The target was the putative acetyltransferase YjbC from Bacillota. Its binding site, a helical stretch and the flanking loops, was engaged by a 113-residue nanobody.

Target sequence: MFERIYKDTFCTVYPILEEAFPVEELREEQRQKALLDQPRYRLYGMKEDNGILQGVIALWDFDDFLYFEHFAIQPSFRNEGFGGKKLAEVIAWAKKPIVLEVEVPKDDFTLRRVGFYERHGFYFNEYPYLQPPMRAGQGMLPLRLMTMPEKISEDEYKRYKSLIYKDVYNYEEA

Starting nanobody sequence: EVQLVESGGGVVQPGGSLRLSCVASRINVRFHSMAWYRQTPGNQRDWLATILRGGSLFYADSVKGRFTVSRDNAKNTVYLQMNSLRPEDTALYYCRDLTGDYWGQGTLVTVSS

Folding the sequences together gives this model.
Amino acid sequence: MFERIYKDTFCTVYPILEEAFPVEELREEQRQKALLDQPRYRLYGMKEDNGILQGVIALWDFDDFLYFEHFAIQPSFRNEGFGGKKLAEVIAWAKKPIVLEVEVPKDDFTLRRVGFYERHGFYFNEYPYLQPPMRAGQGMLPLRLMTMPEKISEDEYKRYKSLIYKDVYNYEEA
Amino acid sequence: EVQLVESGGGVVQPGGSLRLSCVASRINVRFHSMAWYRQTPGNQRDWLATILRGGSLFYADSVKGRFTVSRDNAKNTVYLQMNSLRPEDTALYYCRDLTGDYWGQGTLVTVSS
Repeated sequence: MFERIYKDTFCTVYPILEEAFPVEELREEQRQKALLDQPRYRLYGMKEDNGILQGVIALWDFDDFLYFEHFAIQPSFRNEGFGGKKLAEVIAWAKKPIVLEVEVPKDDFTLRRVGFYERHGFYFNEYPYLQPPMRAGQGMLPLRLMTMPEKISEDEYKRYKSLIYKDVYNYEEA
Repeated sequence: EVQLVESGGGVVQPGGSLRLSCVASRINVRFHSMAWYRQTPGNQRDWLATILRGGSLFYADSVKGRFTVSRDNAKNTVYLQMNSLRPEDTALYYCRDLTGDYWGQGTLVTVSS
């Protein structure tokens, strides 16, 4: 079950994000909390019937696609079976194309991440994407986009990048 | 059941070349991301090269420029072309189906001077 997270319960989900993501891919707590004022930003907790928080998904709801910024499962629930089931549930619910960022494949760990999304219908796009800085003092982070239900054209990539840069990162290209 | 069968290993002199093959059954390699790994005794398997189902190619720094991964959909086969081989390339070489998470049994490559 997915429960919408608002400012009053945000403190229950930030530790999960902090454990799951490096500082290059996660804003400071107050900046992440402030995103709940953004109309496109939606934050969900994944809870069992007993109220135990299993995981978190953060997404941006654009007109014709969803951008999945964070997808994190609590350590005690982390295995291929559980994370995959939750991703499949989100995909079934989403009902439009999905875009997410992954690390450039460079070792077994980063390849496993790509493989996980591929098993759930995502396609790897080769465009040389750079994530704008999440925190002061950071540089651009080399990443790649994965998309479903198909690869995207160069024109679509440029459009998705422009929208994500503007709304998610508040960043203007030169 | 998915099976991956590697072949083409053997003994070669430094600077030589070998081409490894990975023939797949019960999957279509056209729709799978496929990778090559190698392992020396007492060590973990090291990733070498990947061809994603969409055609993207990735290489470990240790083999970039010397090794090339490719795919022949008609033969349901993935290849690893290994050039400029060095003694440190001596290992058991494995094919892996990243999409289905299956491994082959390996083929031995020995590079000896």

All structures and binding changes were computed, not measured. Below, residues numbered 105 or higher belong to the target and the rest to the nanobody.

In the starting model, Trp47, Thr50 and Leu98 lay against target Leu111, while Leu52 and Phe58 met target Phe124. Ser33 hydrogen-bonded to Glu118, and Tyr37 to Asp108. Each round was built on and compared with the best design so far, termed the reference.

Round 1 tested Val29Leu + Arg53Lys + Thr99Ser. Val29 in CDR1 had no stable contact, and Thr99 in CDR3 grazed Glu118 and Arg119. Arg53 in CDR2 rested against Glu118 and Tyr123 and hydrogen-bonded to the Phe122 backbone. The combination was predicted to diminish binding. No reliable complex emerged; lysine may not reproduce arginine's hydrogen bonding despite sharing its charge.

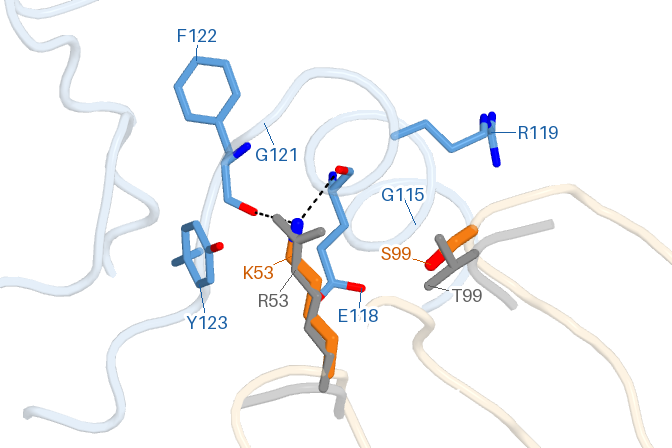
Arg53Lys and Thr99Ser near target Glu118, Arg119, Phe122 and Tyr123, with old side chains gray, new ones orange and target residues blue. Here and below, any dashes link polar atoms that lie close in one sampled model; the text goes by what most predictions agree on, which may be fewer bonds.

Round 2 introduced Leu57Thr at a CDR2 position lacking steady target contact. It was expected to hurt binding. The nanobody's placement became uncertain, which the contacts did not explain.

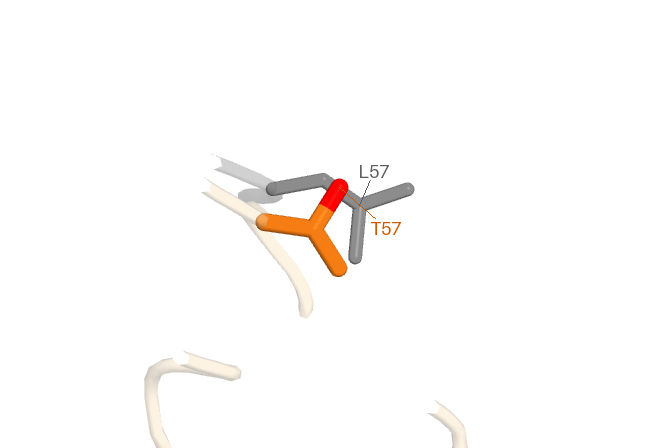
Leu57Thr, with no target residue close enough to draw.

Round 3 combined Ser33Gln + Arg53Ser + Ser56Ala, replacing residues that hydrogen-bonded to Glu118, the Phe122 backbone and Glu126, respectively. Predicted binding diminished sharply. The variant could not be positioned reliably, plausibly because several polar anchors were disturbed together.

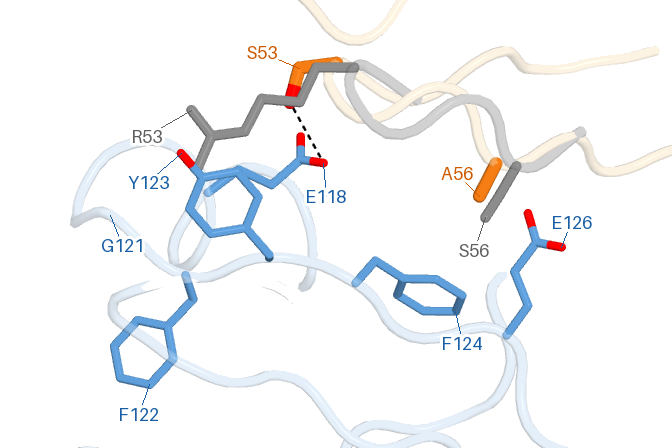
Arg53Ser and Ser56Ala near target Glu118, Phe122, Tyr123 and Glu126.

In round 4, Ser56Asp + Leu57Thr + Thr99Ala replaced the serine bonded to Glu126, the noncontacting leucine and the threonine skirting Glu118 and Arg119. The set was predicted to be damaging. No dependable pose resulted. Aspartate might repel Glu126, although Leu57Thr had already been unfavorable alone.

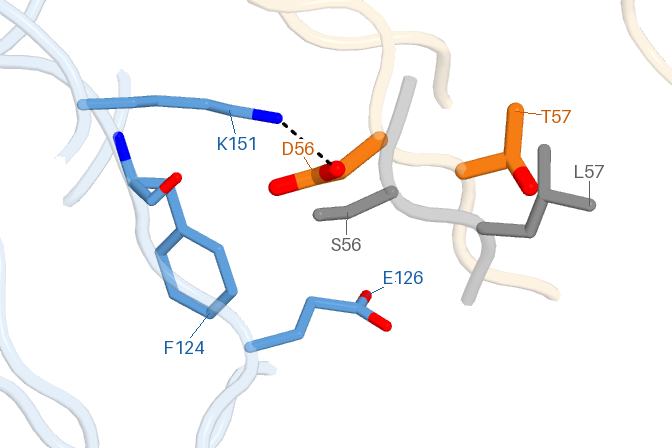
Ser56Asp and Leu57Thr near target Phe124, Glu126 and Lys151.

Round 5 applied Arg53Tyr + Ser56His + Thr99Gln to residues that met Glu118 and Tyr123, bonded to Glu126 and brushed Arg119, respectively. These substitutions were expected to hurt binding severely. The new contacts were unresolved, but rigid rings may fit poorly where arginine and serine had hydrogen-bonded.

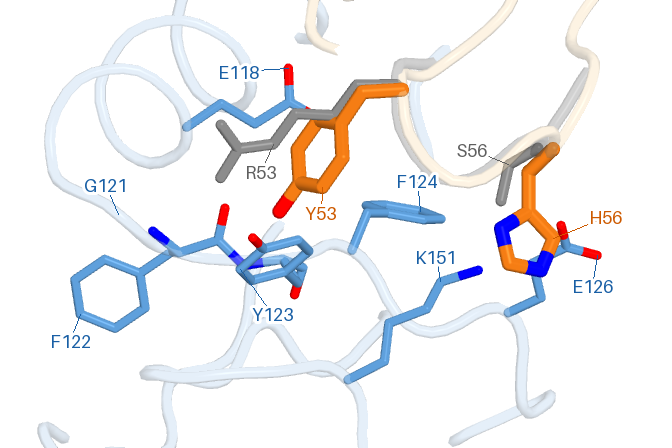
Arg53Tyr and Ser56His laid onto the reference pose, near target Glu118, Tyr123, Phe124 and Glu126.

Round 6 altered consecutive CDR2 residues through Arg53Met + Gly54Gln + Gly55Tyr. Next to the arginine on Glu118 and Tyr123, Gly54 lightly touched Lys151 and Gly55 grazed Glu126. The variant was predicted to bind less well and had no trustworthy pose. Methionine lacks arginine's side-chain donors, and replacing the glycines may have strained the loop.

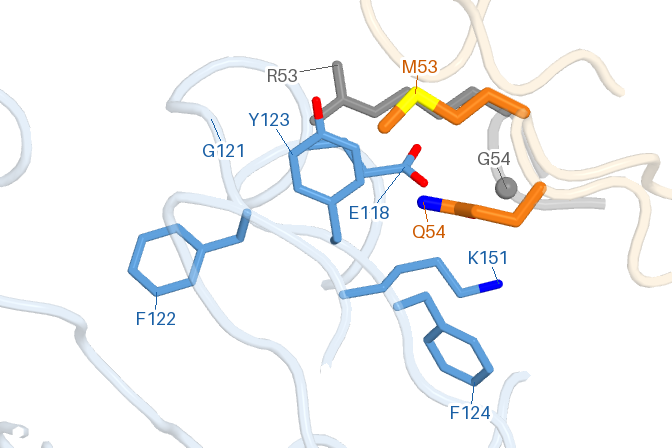
Arg53Met and Gly54Gln near target Glu118, Phe122, Tyr123 and Lys151.

Round 7 tested Arg96Gly in CDR3. The arginine formed a salt bridge with Asp108 but also sat near the positively charged Arg112. Its removal was predicted to boost binding, and the variant replaced the starting design as the reference. Gly96 made no lasting contact, but Phe58 gained packing against Leu111, and Leu98 and Thr99 against Gly115, while Ser56 lost its backbone hydrogen bond to Glu126. Relief of repulsion and a closer fit to the helix probably outweighed the lost salt bridge.

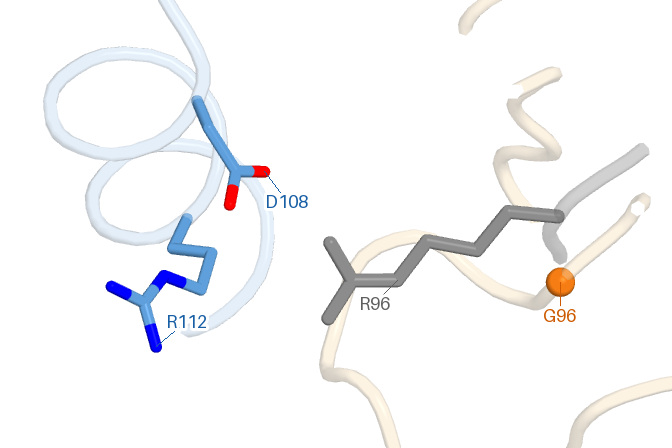
Arg96Gly beside target Asp108 and Arg112.

Round 8 examined Phe31Leu, at a CDR1 position with no persistent contact. It was predicted to be tolerated, without gain, and was not retained. Leucine likewise did not engage the target.

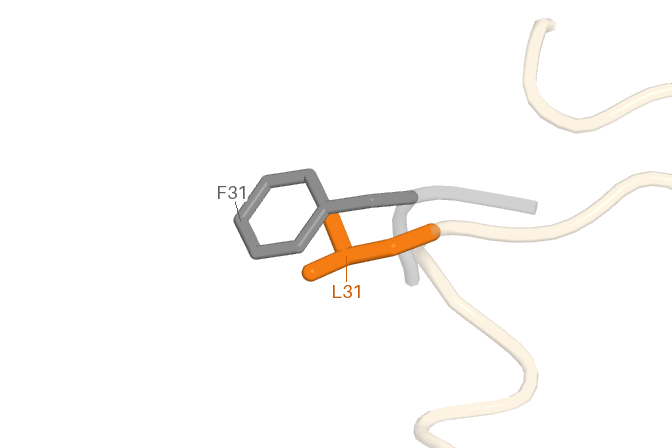
Phe31Leu, with no target residue within drawing range.

Round 9 introduced Leu52His + Arg53Phe + Ser56Arg. Leu52 lay against Val114 and Phe124, Arg53 bonded to the Glu118 and Phe122 backbones, and Ser56 bonded to Glu126. The trio was predicted to be highly damaging. No credible complex formed in the model, perhaps because histidine brought polarity to a hydrophobic patch while phenylalanine removed hydrogen-bond donors.

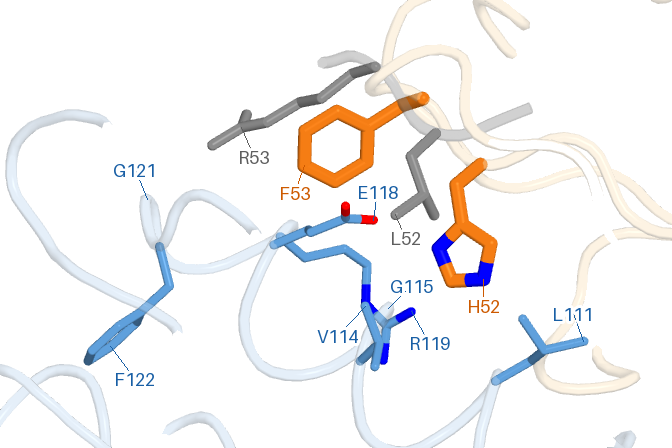
Leu52His and Arg53Phe near target Leu111, Val114, Glu118 and Phe122.

Round 10 comprised Val29Leu + Arg30Ser + Ser56Ile. Of the old residues, only Ser56 engaged the target, touching and hydrogen-bonding to Glu126. The set was predicted to be advantageous and became the reference. Ile56 gave up the hydrogen bond but packed against both Phe124 and Glu126, while Leu29 and Ser30 made no steady contact. Added hydrophobic coverage of Phe124 was the likeliest cause, although Ser56Ile was not tested alone.

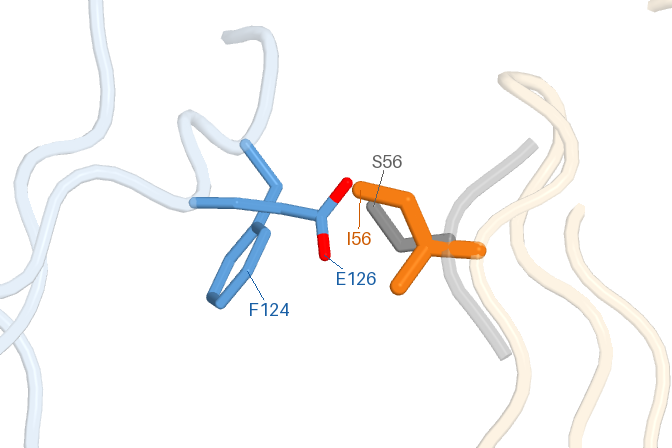
Ser56Ile beside target Phe124 and Glu126.

Round 11 repeated Phe31Leu on this reference, where Phe31 still had no regular partner. Predicted binding was essentially unchanged, and the reference stood. Leu31 found no partner either, and Thr99 lost a backbone hydrogen bond to Arg112 at no evident cost.

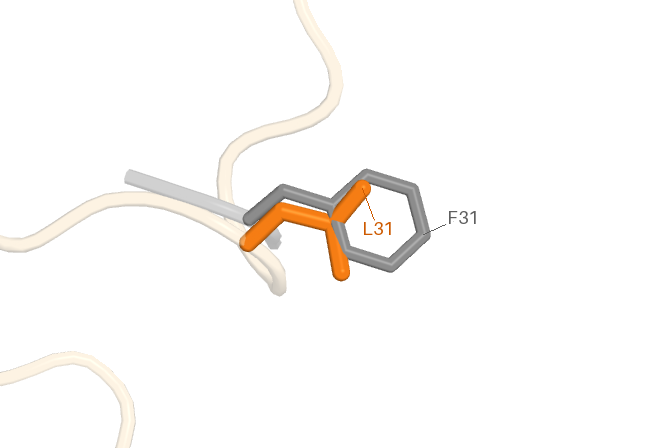
Phe31Leu, with no target residue near enough to show.

Round 12 combined Thr50Gly + Asp97Thr + Thr99Asp. Thr50 rested on Leu111, and Asp97 had no stable contact. Thr99 lay against Gly115 and Arg119, hydrogen-bonding to Arg119 and, through its backbone, to Arg112. The substitutions were expected to help binding and were all carried forward. Gly50 only grazed Leu111, Thr97 brushed Arg112, and Asp99 leaned on Arg119. Target Arg112 gained hydrogen bonds from Tyr37 and the Leu98 backbone, plus packing from Leu98. The bond from Arg53 to Phe122 and a salt bridge from Asp101 to Arg119 were lost. The benefit may have come from resettling around Arg112, but no single substitution could be credited.

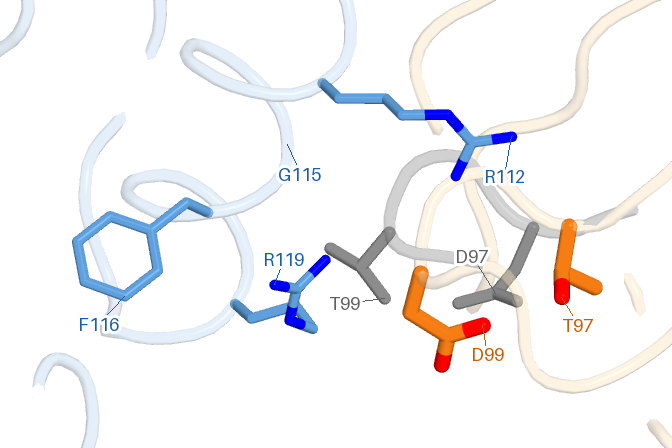
Thr99Asp and Asp97Thr near target Arg112, Gly115, Phe116 and Arg119.

Round 13 tested Leu52Lys, replacing a side chain nestled against Val114, Glu118 and Phe124. This was predicted to diminish binding greatly, and the pose became unreliable. Burying a charge against valine and phenylalanine probably cost more than attraction to Glu118 could repay.

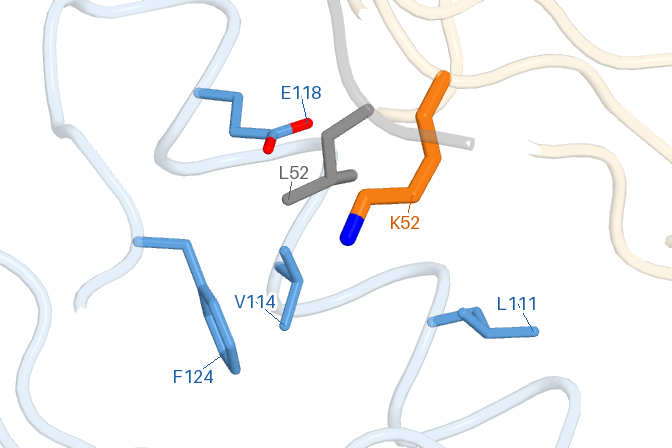
Leu52Lys among target Leu111, Val114, Glu118 and Phe124.

Round 14 introduced Phe58Lys + Asp99Leu + Gly100Ser. Phe58 covered Pro105, Leu111 and Phe124, Asp99 met Arg119, and Gly100 skimmed Arg112. A large loss of binding was predicted, with no well-defined complex. Exchanging an aromatic ring for a charge on a nonpolar surface was a plausible cause, though the CDR3 substitutions may have contributed.

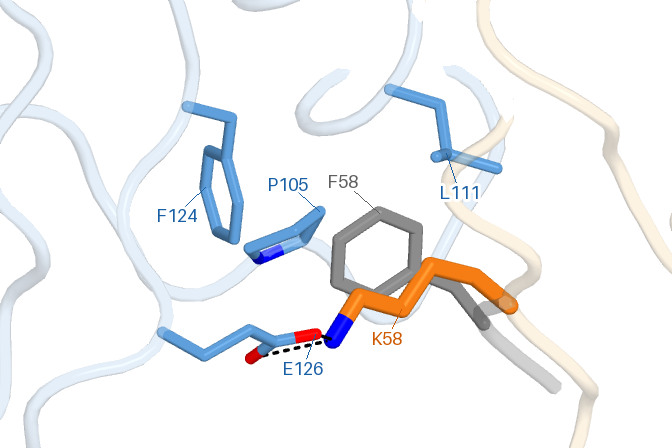
Phe58Lys near target Pro105, Leu111, Phe124 and Glu126.

Round 15 returned to Leu57Thr, with Leu57 still making no consistent contact. This time it was predicted to boost binding, and it entered the reference. Thr57 did not engage the target either, so contacts did not account for the reversal from round 2. Its effect apparently depended on the intervening substitutions.

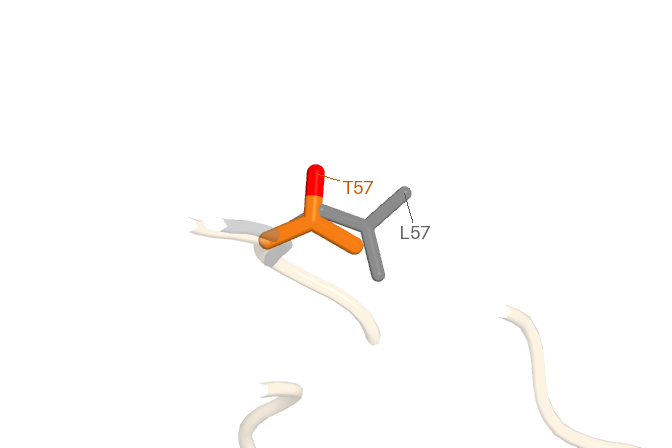
Leu57Thr, with no target residue close enough to appear.

Round 16 tested Asp101Gly in CDR3, where the aspartate no longer had a steady partner. The substitution was predicted to be neutral and was not kept. Glycine was equally unengaged.

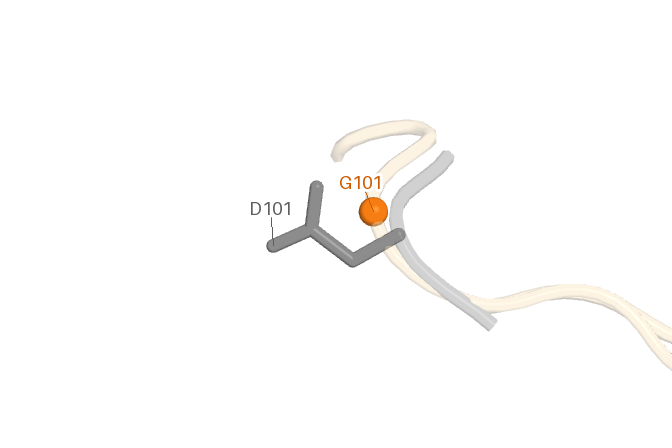
Asp101Gly, with no target residue in drawing range.

Round 17 examined Asn28Ser at a CDR1 position without sustained contact. Binding was expected to stay about the same, so the reference was unchanged. Serine also made no stable contact, which probably explained the indifference.

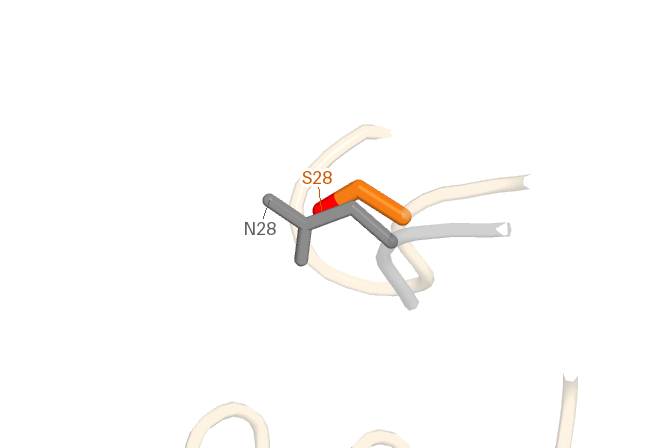
Asn28Ser, with no target residue near enough to draw.

The best design was that of round 15, carrying Val29Leu + Arg30Ser + Thr50Gly + Ser56Ile + Leu57Thr + Arg96Gly + Asp97Thr + Thr99Asp. It was predicted to bind far better than the starting nanobody, and its interface was modelled with confidence.

Final nanobody sequence: EVQLVESGGGVVQPGGSLRLSCVASRINLSFHSMAWYRQTPGNQRDWLAGILRGGITFYADSVKGRFTVSRDNAKNTVYLQMNSLRPEDTALYYCGTLDGDYWGQGTLVTVSS

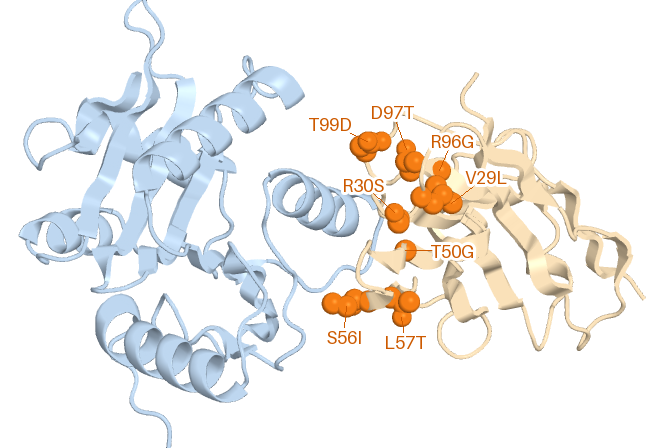
The final complex, with the target pale blue, the nanobody pale orange and side chains differing from the start as orange spheres.

Overall, the predictions favored hydrophobic coverage of target Pro105, Leu111, Val114 and Phe124, supplied by aromatic Trp47 and Phe58 and aliphatic Leu52, Ile56 and Leu98. Hydrogen-bonding side chains bordered this core: Tyr37 met Asp108, while Ser33 and Arg53 held Glu118, the arginine also through a salt bridge. Every variant lacking Arg53 fared worse, although each carried other substitutions. In CDR3, the predictions preferred glycine to arginine at position 96 and accommodated Asp99 against target Arg119. They argued against lysine at position 52, probably against charge at 58, and against a bulky cation beside target Arg112. The substitutions tried at positions 28, 31 and 101 offered no predicted gain, and threonine at 57 was favored only in the later background.